The surface to be covered is an exposed β-strand near the N-terminus of RidA, an enamine deaminase from Pseudomonadota, together with nearby loops and the end of a helix. Our binder is a 63-residue miniprotein.

The target: MKKEVVHTSKAAVTGAPLSQAIKLGNLVFCSGCSPRDPKQGNKVVEGGFREQCTQAMENLKAVLEAAGSGFPHCLKATCYIVNIDENLPILNEIWVTYFGKDLPARTALGVLKLRENYMLEVEATAYVP

The starting binder: MAEKRRAVVRFEDGDTSYLVDLDEDDVDDPDVERRVDDILAKLSPEARREAERKYDEAMRRLR

Predicted starting complex, target first:
Amino acid sequence: MKKEVVHTSKAAVTGAPLSQAIKLGNLVFCSGCSPRDPKQGNKVVEGGFREQCTQAMENLKAVLEAAGSGFPHCLKATCYIVNIDENLPILNEIWVTYFGKDLPARTALGVLKLRENYMLEVEATAYVP
Amino acid sequence: MAEKRRAVVRFEDGDTSYLVDLDEDDVDDPDVERRVDDILAKLSPEARREAERKYDEAMRRLR
Repeated sequence: MKKEVVHTSKAAVTGAPLSQAIKLGNLVFCSGCSPRDPKQGNKVVEGGFREQCTQAMENLKAVLEAAGSGFPHCLKATCYIVNIDENLPILNEIWVTYFGKDLPARTALGVLKLRENYMLEVEATAYVP
Repeated sequence: MAEKRRAVVRFEDGDTSYLVDLDEDDVDDPDVERRVDDILAKLSPEARREAERKYDEAMRRLR
């Protein structure tokens, strides 16, 4: 069984020492996806939590698709959220637009600070159908 | 809106492989070329030659 390193230009790319995802067999382990826009020089998107959350979910979509997976095949997701009391309701609203009825196991937790002006990061574990 | 054409290319080297997801927007993009070159540099010489061939074929298909 080979470890596969997933790379896509459709998700944001940084200089950090990480892979966007690792595959082993049919399992996919995604790095935390940030609110950086791969179409805007990998800069953090303008706006507030709603804009950042949407971009982070688009980055996760791209990484999952590059791995041959997708939102219906997510098993576990973890959301790291700045100002969670204010922002969790917004996350939940956006979350259902991506997952629909195929909700993964989820942890959502508040953190004091993320890198730069990130208001969230989202990581996931998924499978390839 | 129509989905862009995509190519997923696998670079194999022993117990590790690299799954590289490409589409039409990546053709002739210097940042993509640099990142692919960084991946290729991690491969053994034999694996690199095969990976370069696969990459070139994928890029031709996407043009």

The binder's second strand pairs with target K3, V5 and H7 through backbone hydrogen bonds, and its first helix rests against target H7 and V13. Every structure and verdict here comes from computation, with no affinity measured. Each step makes replacements in the current lead, initially this starting design.

## Step 1

E12V+S17R+L19Y+D21N in the binder: likely a far poorer binder than the current lead. No reliable complex emerges. Valine cannot keep E12's salt bridge to target K2, and the other replacements all fall on the pairing strand, where tyrosine may crowd L19's spot against target V6.

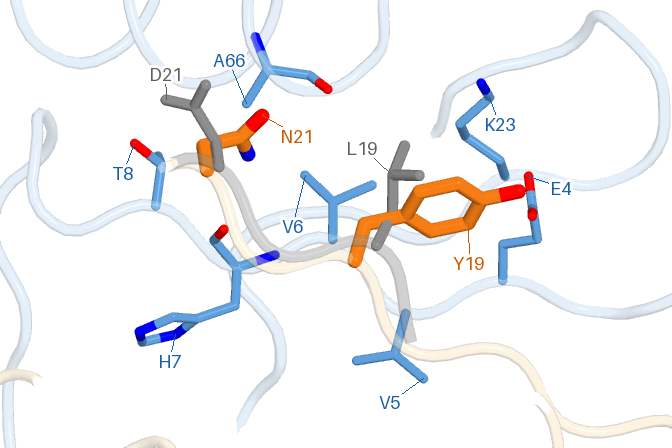
L19Y and D21N on the earlier pose near target V6 and T8, with old side chains gray, new ones orange and target residues blue. Throughout, dashed lines are the polar contacts of just the one model drawn; only those that persist from model to model count as bonds in the text.

## Step 2

D15G+Y18Q+L19Y+D26N raises a flag for a possible large affinity loss. The model cannot place this variant convincingly. Glutamine offers target V5 less nonpolar surface than Y18 does, and asparagine lacks the charge for D26's salt bridge to target K10.

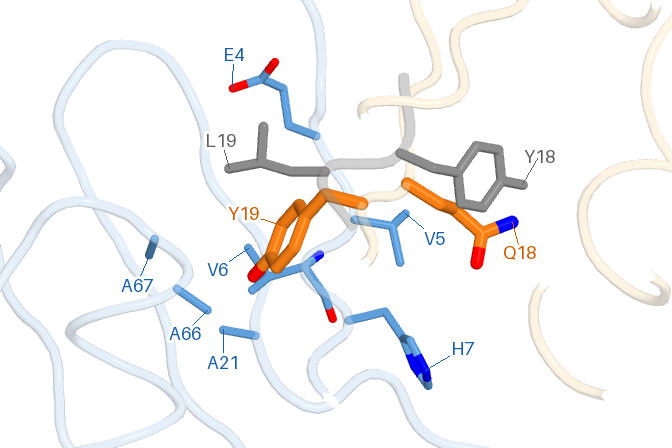
L19Y and Y18Q on the earlier pose, near target V5 and V6.

## Step 3

The predicted binding call for R6L+Y18R+D26N is a large loss. The placement is again uncertain. Binder R6 only grazes target E65 and A66, so suspicion falls more on putting a charge beside target V5 and removing one beside target K10.

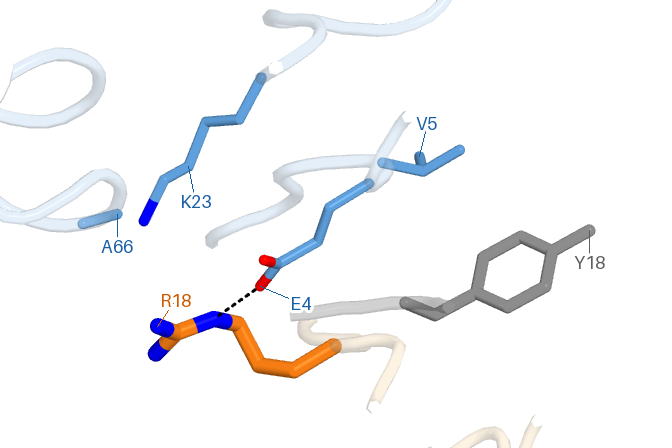
Y18R near target E4 and V5.

## Step 4

Here E12D+T16I raises predicted binding, and becomes the current lead. The shorter aspartate keeps the salt bridge to target K2. Isoleucine rests against target V5, which threonine scarcely reaches, and binder L19 adds contact with target E4 and K23, though binder S17 loses its hydrogen bond to target E4. Better nonpolar cover plausibly helps, but the replacements share the credit.

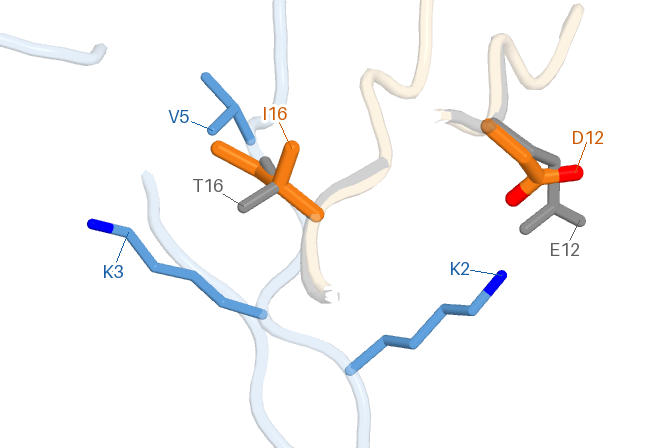
T16I and E12D with target K2, K3 and V5.

## Step 5

As a variant of the current lead, Y18L+D21T is predicted to be a much weaker binder. It has no dependable pose. Leucine stays nonpolar beside target V5, while threonine may fail to reproduce D21's hydrogen bond to target T8 and its fit against target A66.

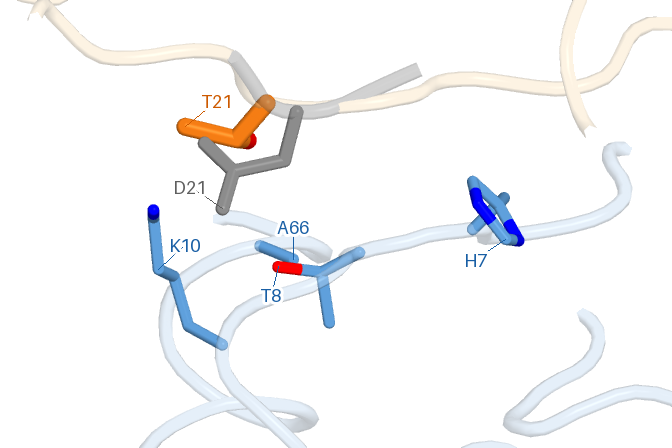
D21T on the earlier pose, near target T8 and A66.

## Step 6

With D12E+Y18I, we likely have a poorer binder than the current lead. Both positions keep their partners, target K2 and V5 respectively. The losses lie nearby: binder D15's backbone bond to target K3, and the contacts of binder I16 and L19 with target V5 and V6. The paired strands may have shifted subtly.

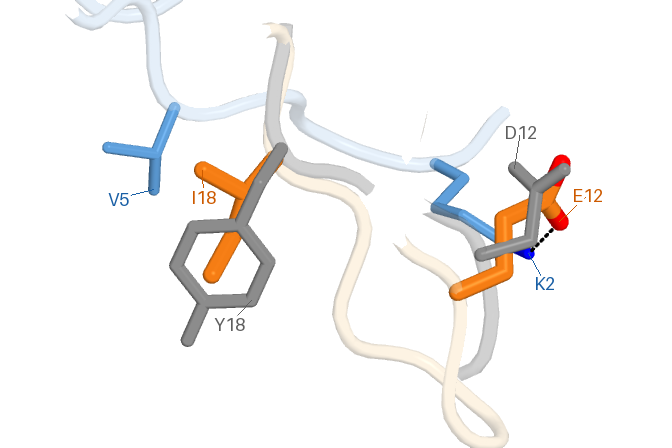
D12E and Y18I with target K2 and V5.

## Step 7

The flag on V8L+Y18R+L19T+V32S is a possible large drop in affinity. No trustworthy arrangement is found. Binder V8 and V32 are peripheral, whereas Y18 and L19 cover target V5 and V6, a job for which arginine and threonine seem ill suited.

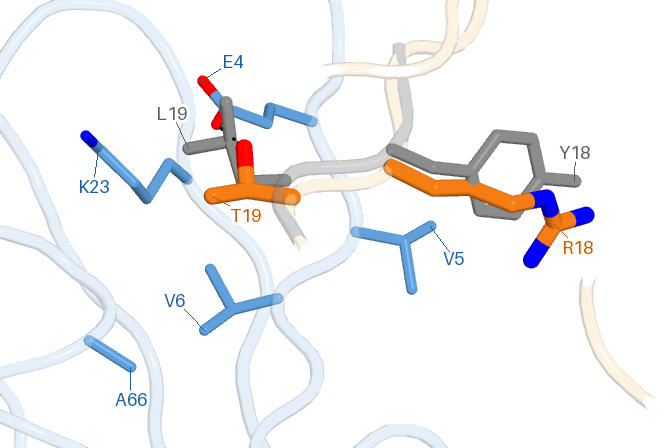
L19T and Y18R near target V5 and V6.

## Step 8

For S17D+D21G, the computed call is a large loss of binding. The docking becomes unreliable. Aspartate at 17 may repel target E4, while glycine removes the side chain that meets target T8 and A66 and could loosen the strand.

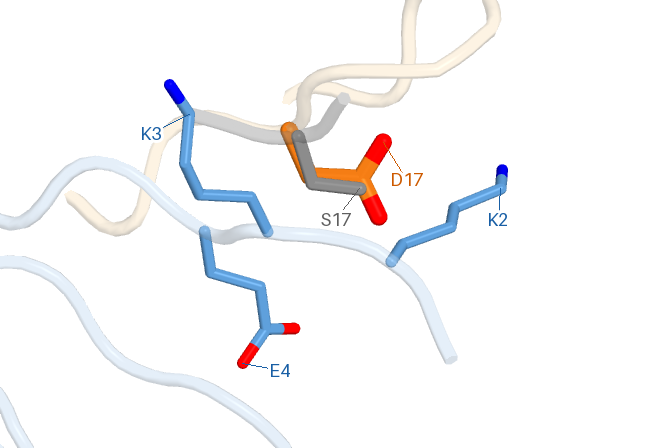
S17D near target K2, K3 and E4.

## Step 9

L19S+D26S sharply lowers predicted binding. The complex is poorly defined. Serine is probably too small to replace leucine against target E4, V6 and K23, and at 26 it cannot form the salt bridge to target K10.

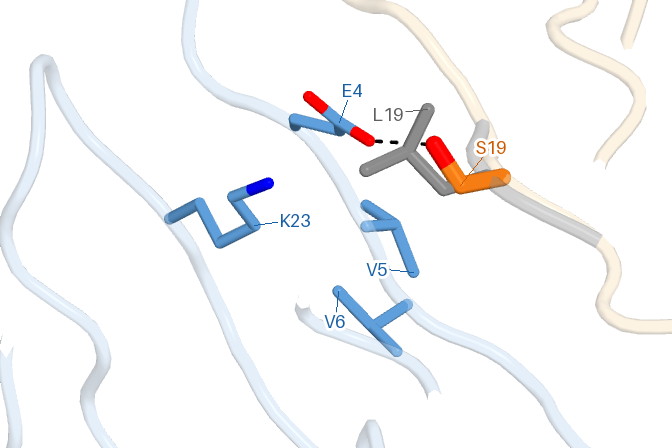
L19S near target E4, V6 and K23.

## Step 10

Relative to the current lead, D12E+L19R+D21Y is expected to bind much more weakly. The model settles on no clear pose. Arginine brings positive charge toward target K23, and tyrosine may be too bulky for D21's place by target T8 and A66.

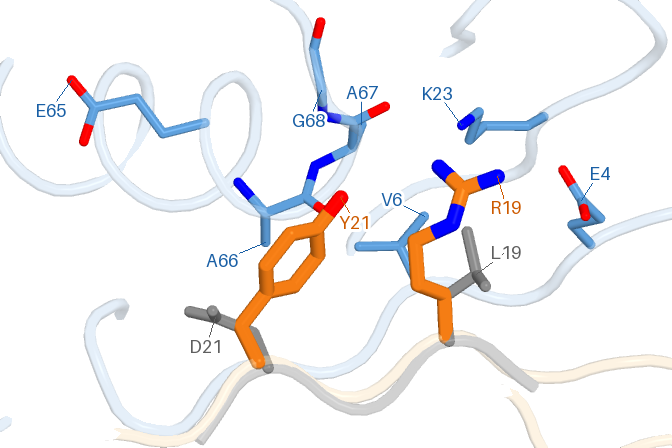
L19R and D21Y on the earlier pose, near target K23 and A66.

## Step 11

S17M+L19V+R35Y likely makes a far poorer binder. Its position on the target is unresolved. Valine suits strands but may fall short of L19's contacts. Meanwhile, methionine adds bulk by target E4, and a rigid ring replaces the flexible R35 against target H7 and V13.

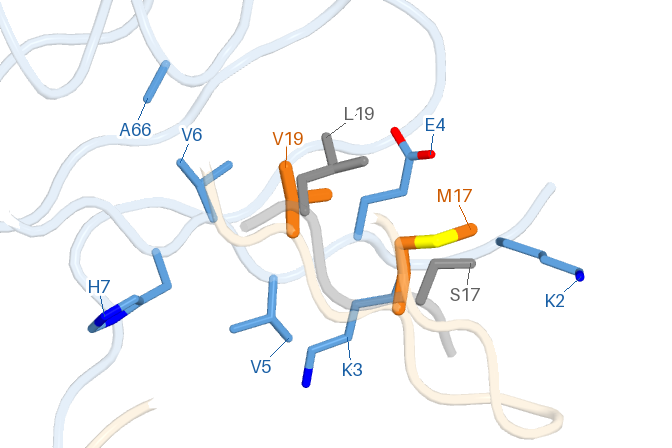
L19V and S17M on the earlier pose, near target E4 and V6.

## Step 12

We flag D12E+L19Q+D23Q for a possible steep affinity loss. No credible pose results. Glutamine puts a polar group where leucine meets target V6, and at 23 it removes a charge paired with target K10.

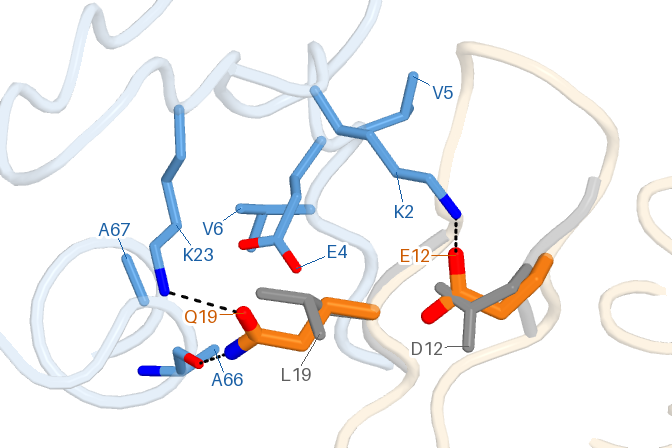
L19Q and D12E near target K2 and V6.

## Step 13

The modelled binding call on D12Y+G14W+R35Q+I39S is a large loss. The binder cannot be placed with confidence. Tyrosine forfeits the salt bridge to target K2, tryptophan may distort the loop whose backbone bonds to that lysine, and both helix replacements shorten side chains covering target H7.

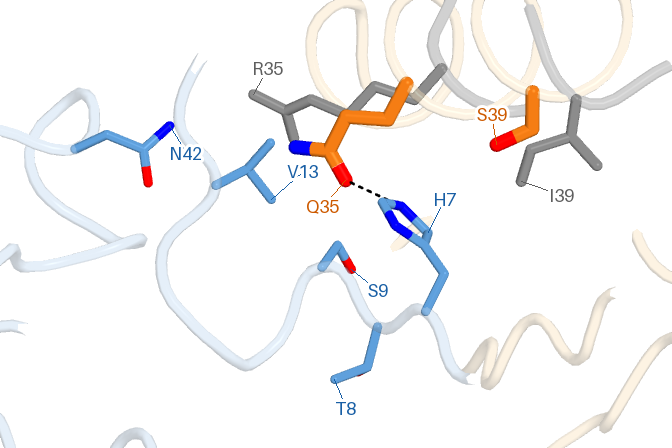
R35Q and I39S near target H7 and V13.

## Step 14

Here Y18I+D31E+R35Q increases predicted binding, and takes over as the current lead. Glutamine keeps arginine's contacts with target H7 and V13, adds a hydrogen bond to that histidine and reaches target S9. Isoleucine still covers target V5, and E31 brushes target N42. Binder D15 and S17 lose backbone bonds to target K3, and binder I16 slips off target V5, so the helix may be compensating. Y18I and R35Q both appeared in losing variants: company matters.

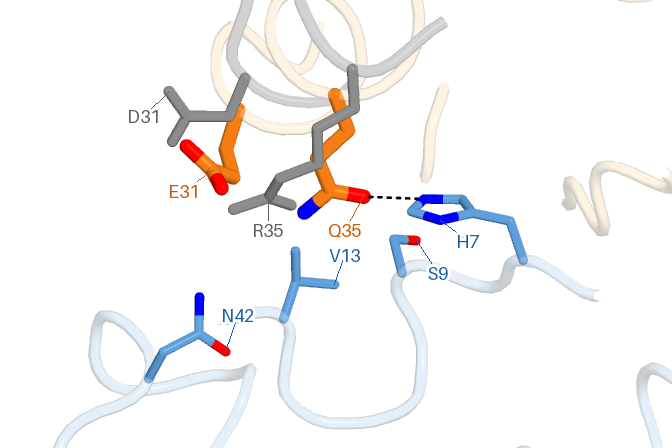
R35Q and D31E with target H7, S9, V13 and N42.

## Step 15

As a variant of the current lead, R6V+I18Y+L19I+Q35R is a much weaker binder by prediction. Confidence in the pose collapses. Restoring arginine probably costs the hydrogen bond to target H7, but Y18 and R35 both worked in earlier leads. That points toward R6V, or toward isoleucine's different branching at 19.

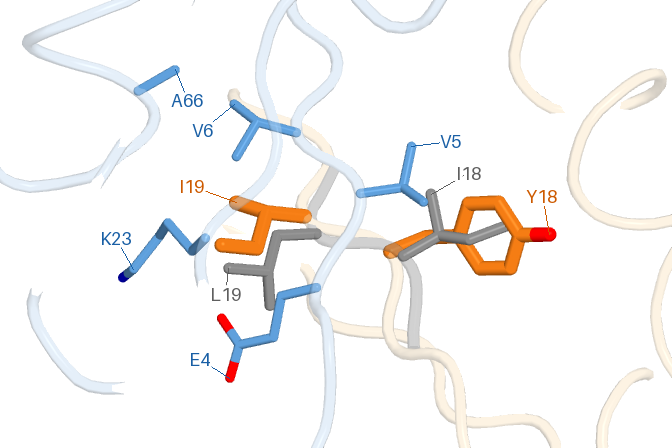
L19I and I18Y near target V5 and V6.

## Step 16

D25E+I39N in the binder likely leaves it poorer than the current lead. The longer glutamate gains a salt bridge to target K10, but asparagine hardly reaches target H7, which isoleucine covers. Losing that nonpolar contact may outweigh the added charge pair.

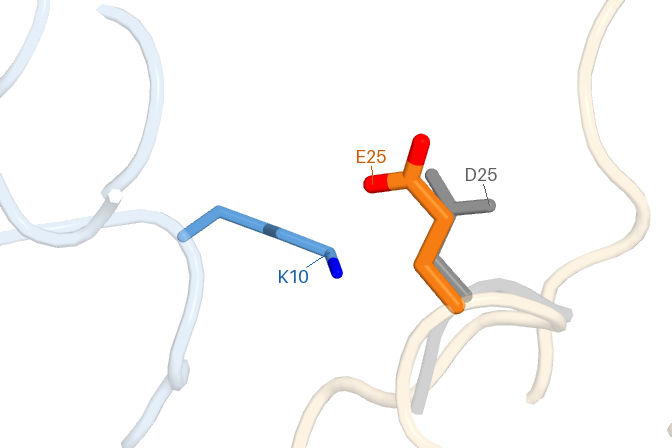
D25E with target K10.

## Step 17

F11L+I16W+I39L+K42R is flagged for a possible affinity gain, and becomes the current lead. Tryptophan spreads over target K3 and V5, where isoleucine only skims target K2. Unlike the lysine it replaces, R42 engages the target, lying against V5 and hydrogen bonding to S19. L39 keeps target H7 covered, L11 makes no lasting target contact, and binder S17 regains its backbone bond to target K3. Enclosing target V5 plausibly helps, though no replacement is isolated.

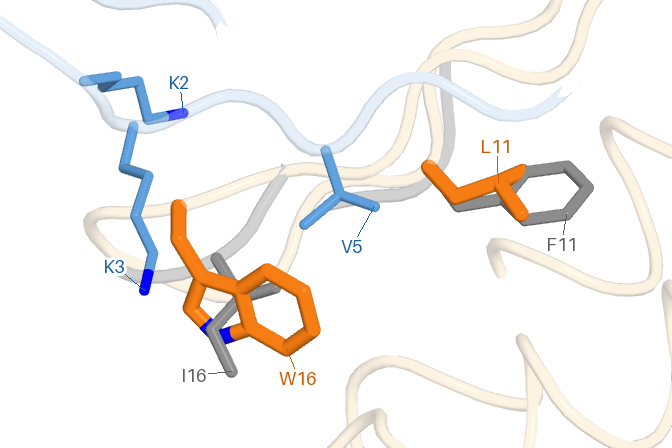
I16W and F11L with target K2, K3 and V5.

## Step 18

The predicted call for L19M+D21E+D26L+R42L is a large loss of binding. Methionine keeps the strand pairing and reaches target V6 and A66, while glutamate adds bonds to target S9 and K10. However, L26 gives up aspartate's bonds to those same residues, binder D23 loses its salt bridge to target K10, and L42 lets go of target V5 and S19. The new contacts apparently cannot make up for these.

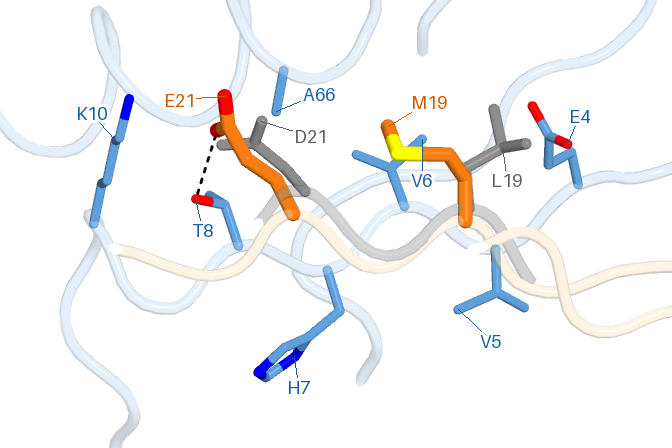
D21E and L19M with target V6, T8, K10 and A66.

## What this target wants

The best design comes from step 17. It has a confidently modelled interface and is predicted to bind far better than the start.

Its sequence: MAEKRRAVVRLDDGDWSILVDLDEDDVDDPEVERQVDDLLARLSPEARREAERKYDEAMRRLR

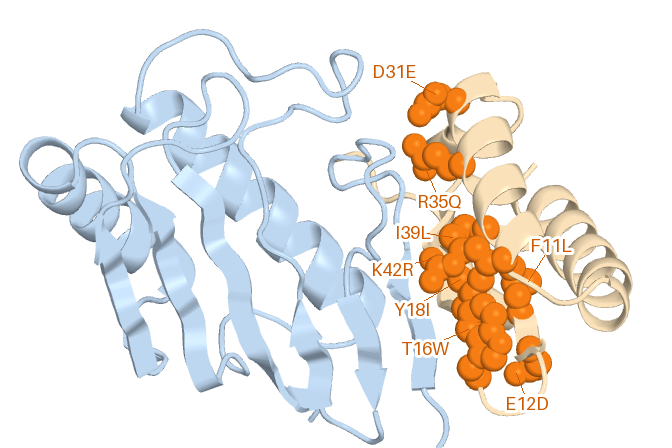
The final complex, target pale blue and binder pale orange, with side chains changed from the start as orange spheres.

The predictions favor a binder strand whose positions 17, 19 and 21 pair with target K3, V5 and H7. Keep a small serine at 17, leucine at 19 and aspartate at 21. Every variant altering them fares much worse, although always alongside other replacements.

Around target V5, the models favor nonpolar bulk from binder W16 and I18, joined by R42, which also bonds to target S19. For target H7, they favor a hydrogen-bonding glutamine at binder position 35 and leucine or isoleucine at 39. Acidic residues secure the ends, with binder D12 facing target K2, and binder D23 and D26 facing target K10.

On this computed evidence, avoid polar or charged side chains at 18, small polar ones at 39, and removing the acids near the target's lysines. An extra salt bridge is no guarantee of stronger predicted binding when established contacts are lost with it.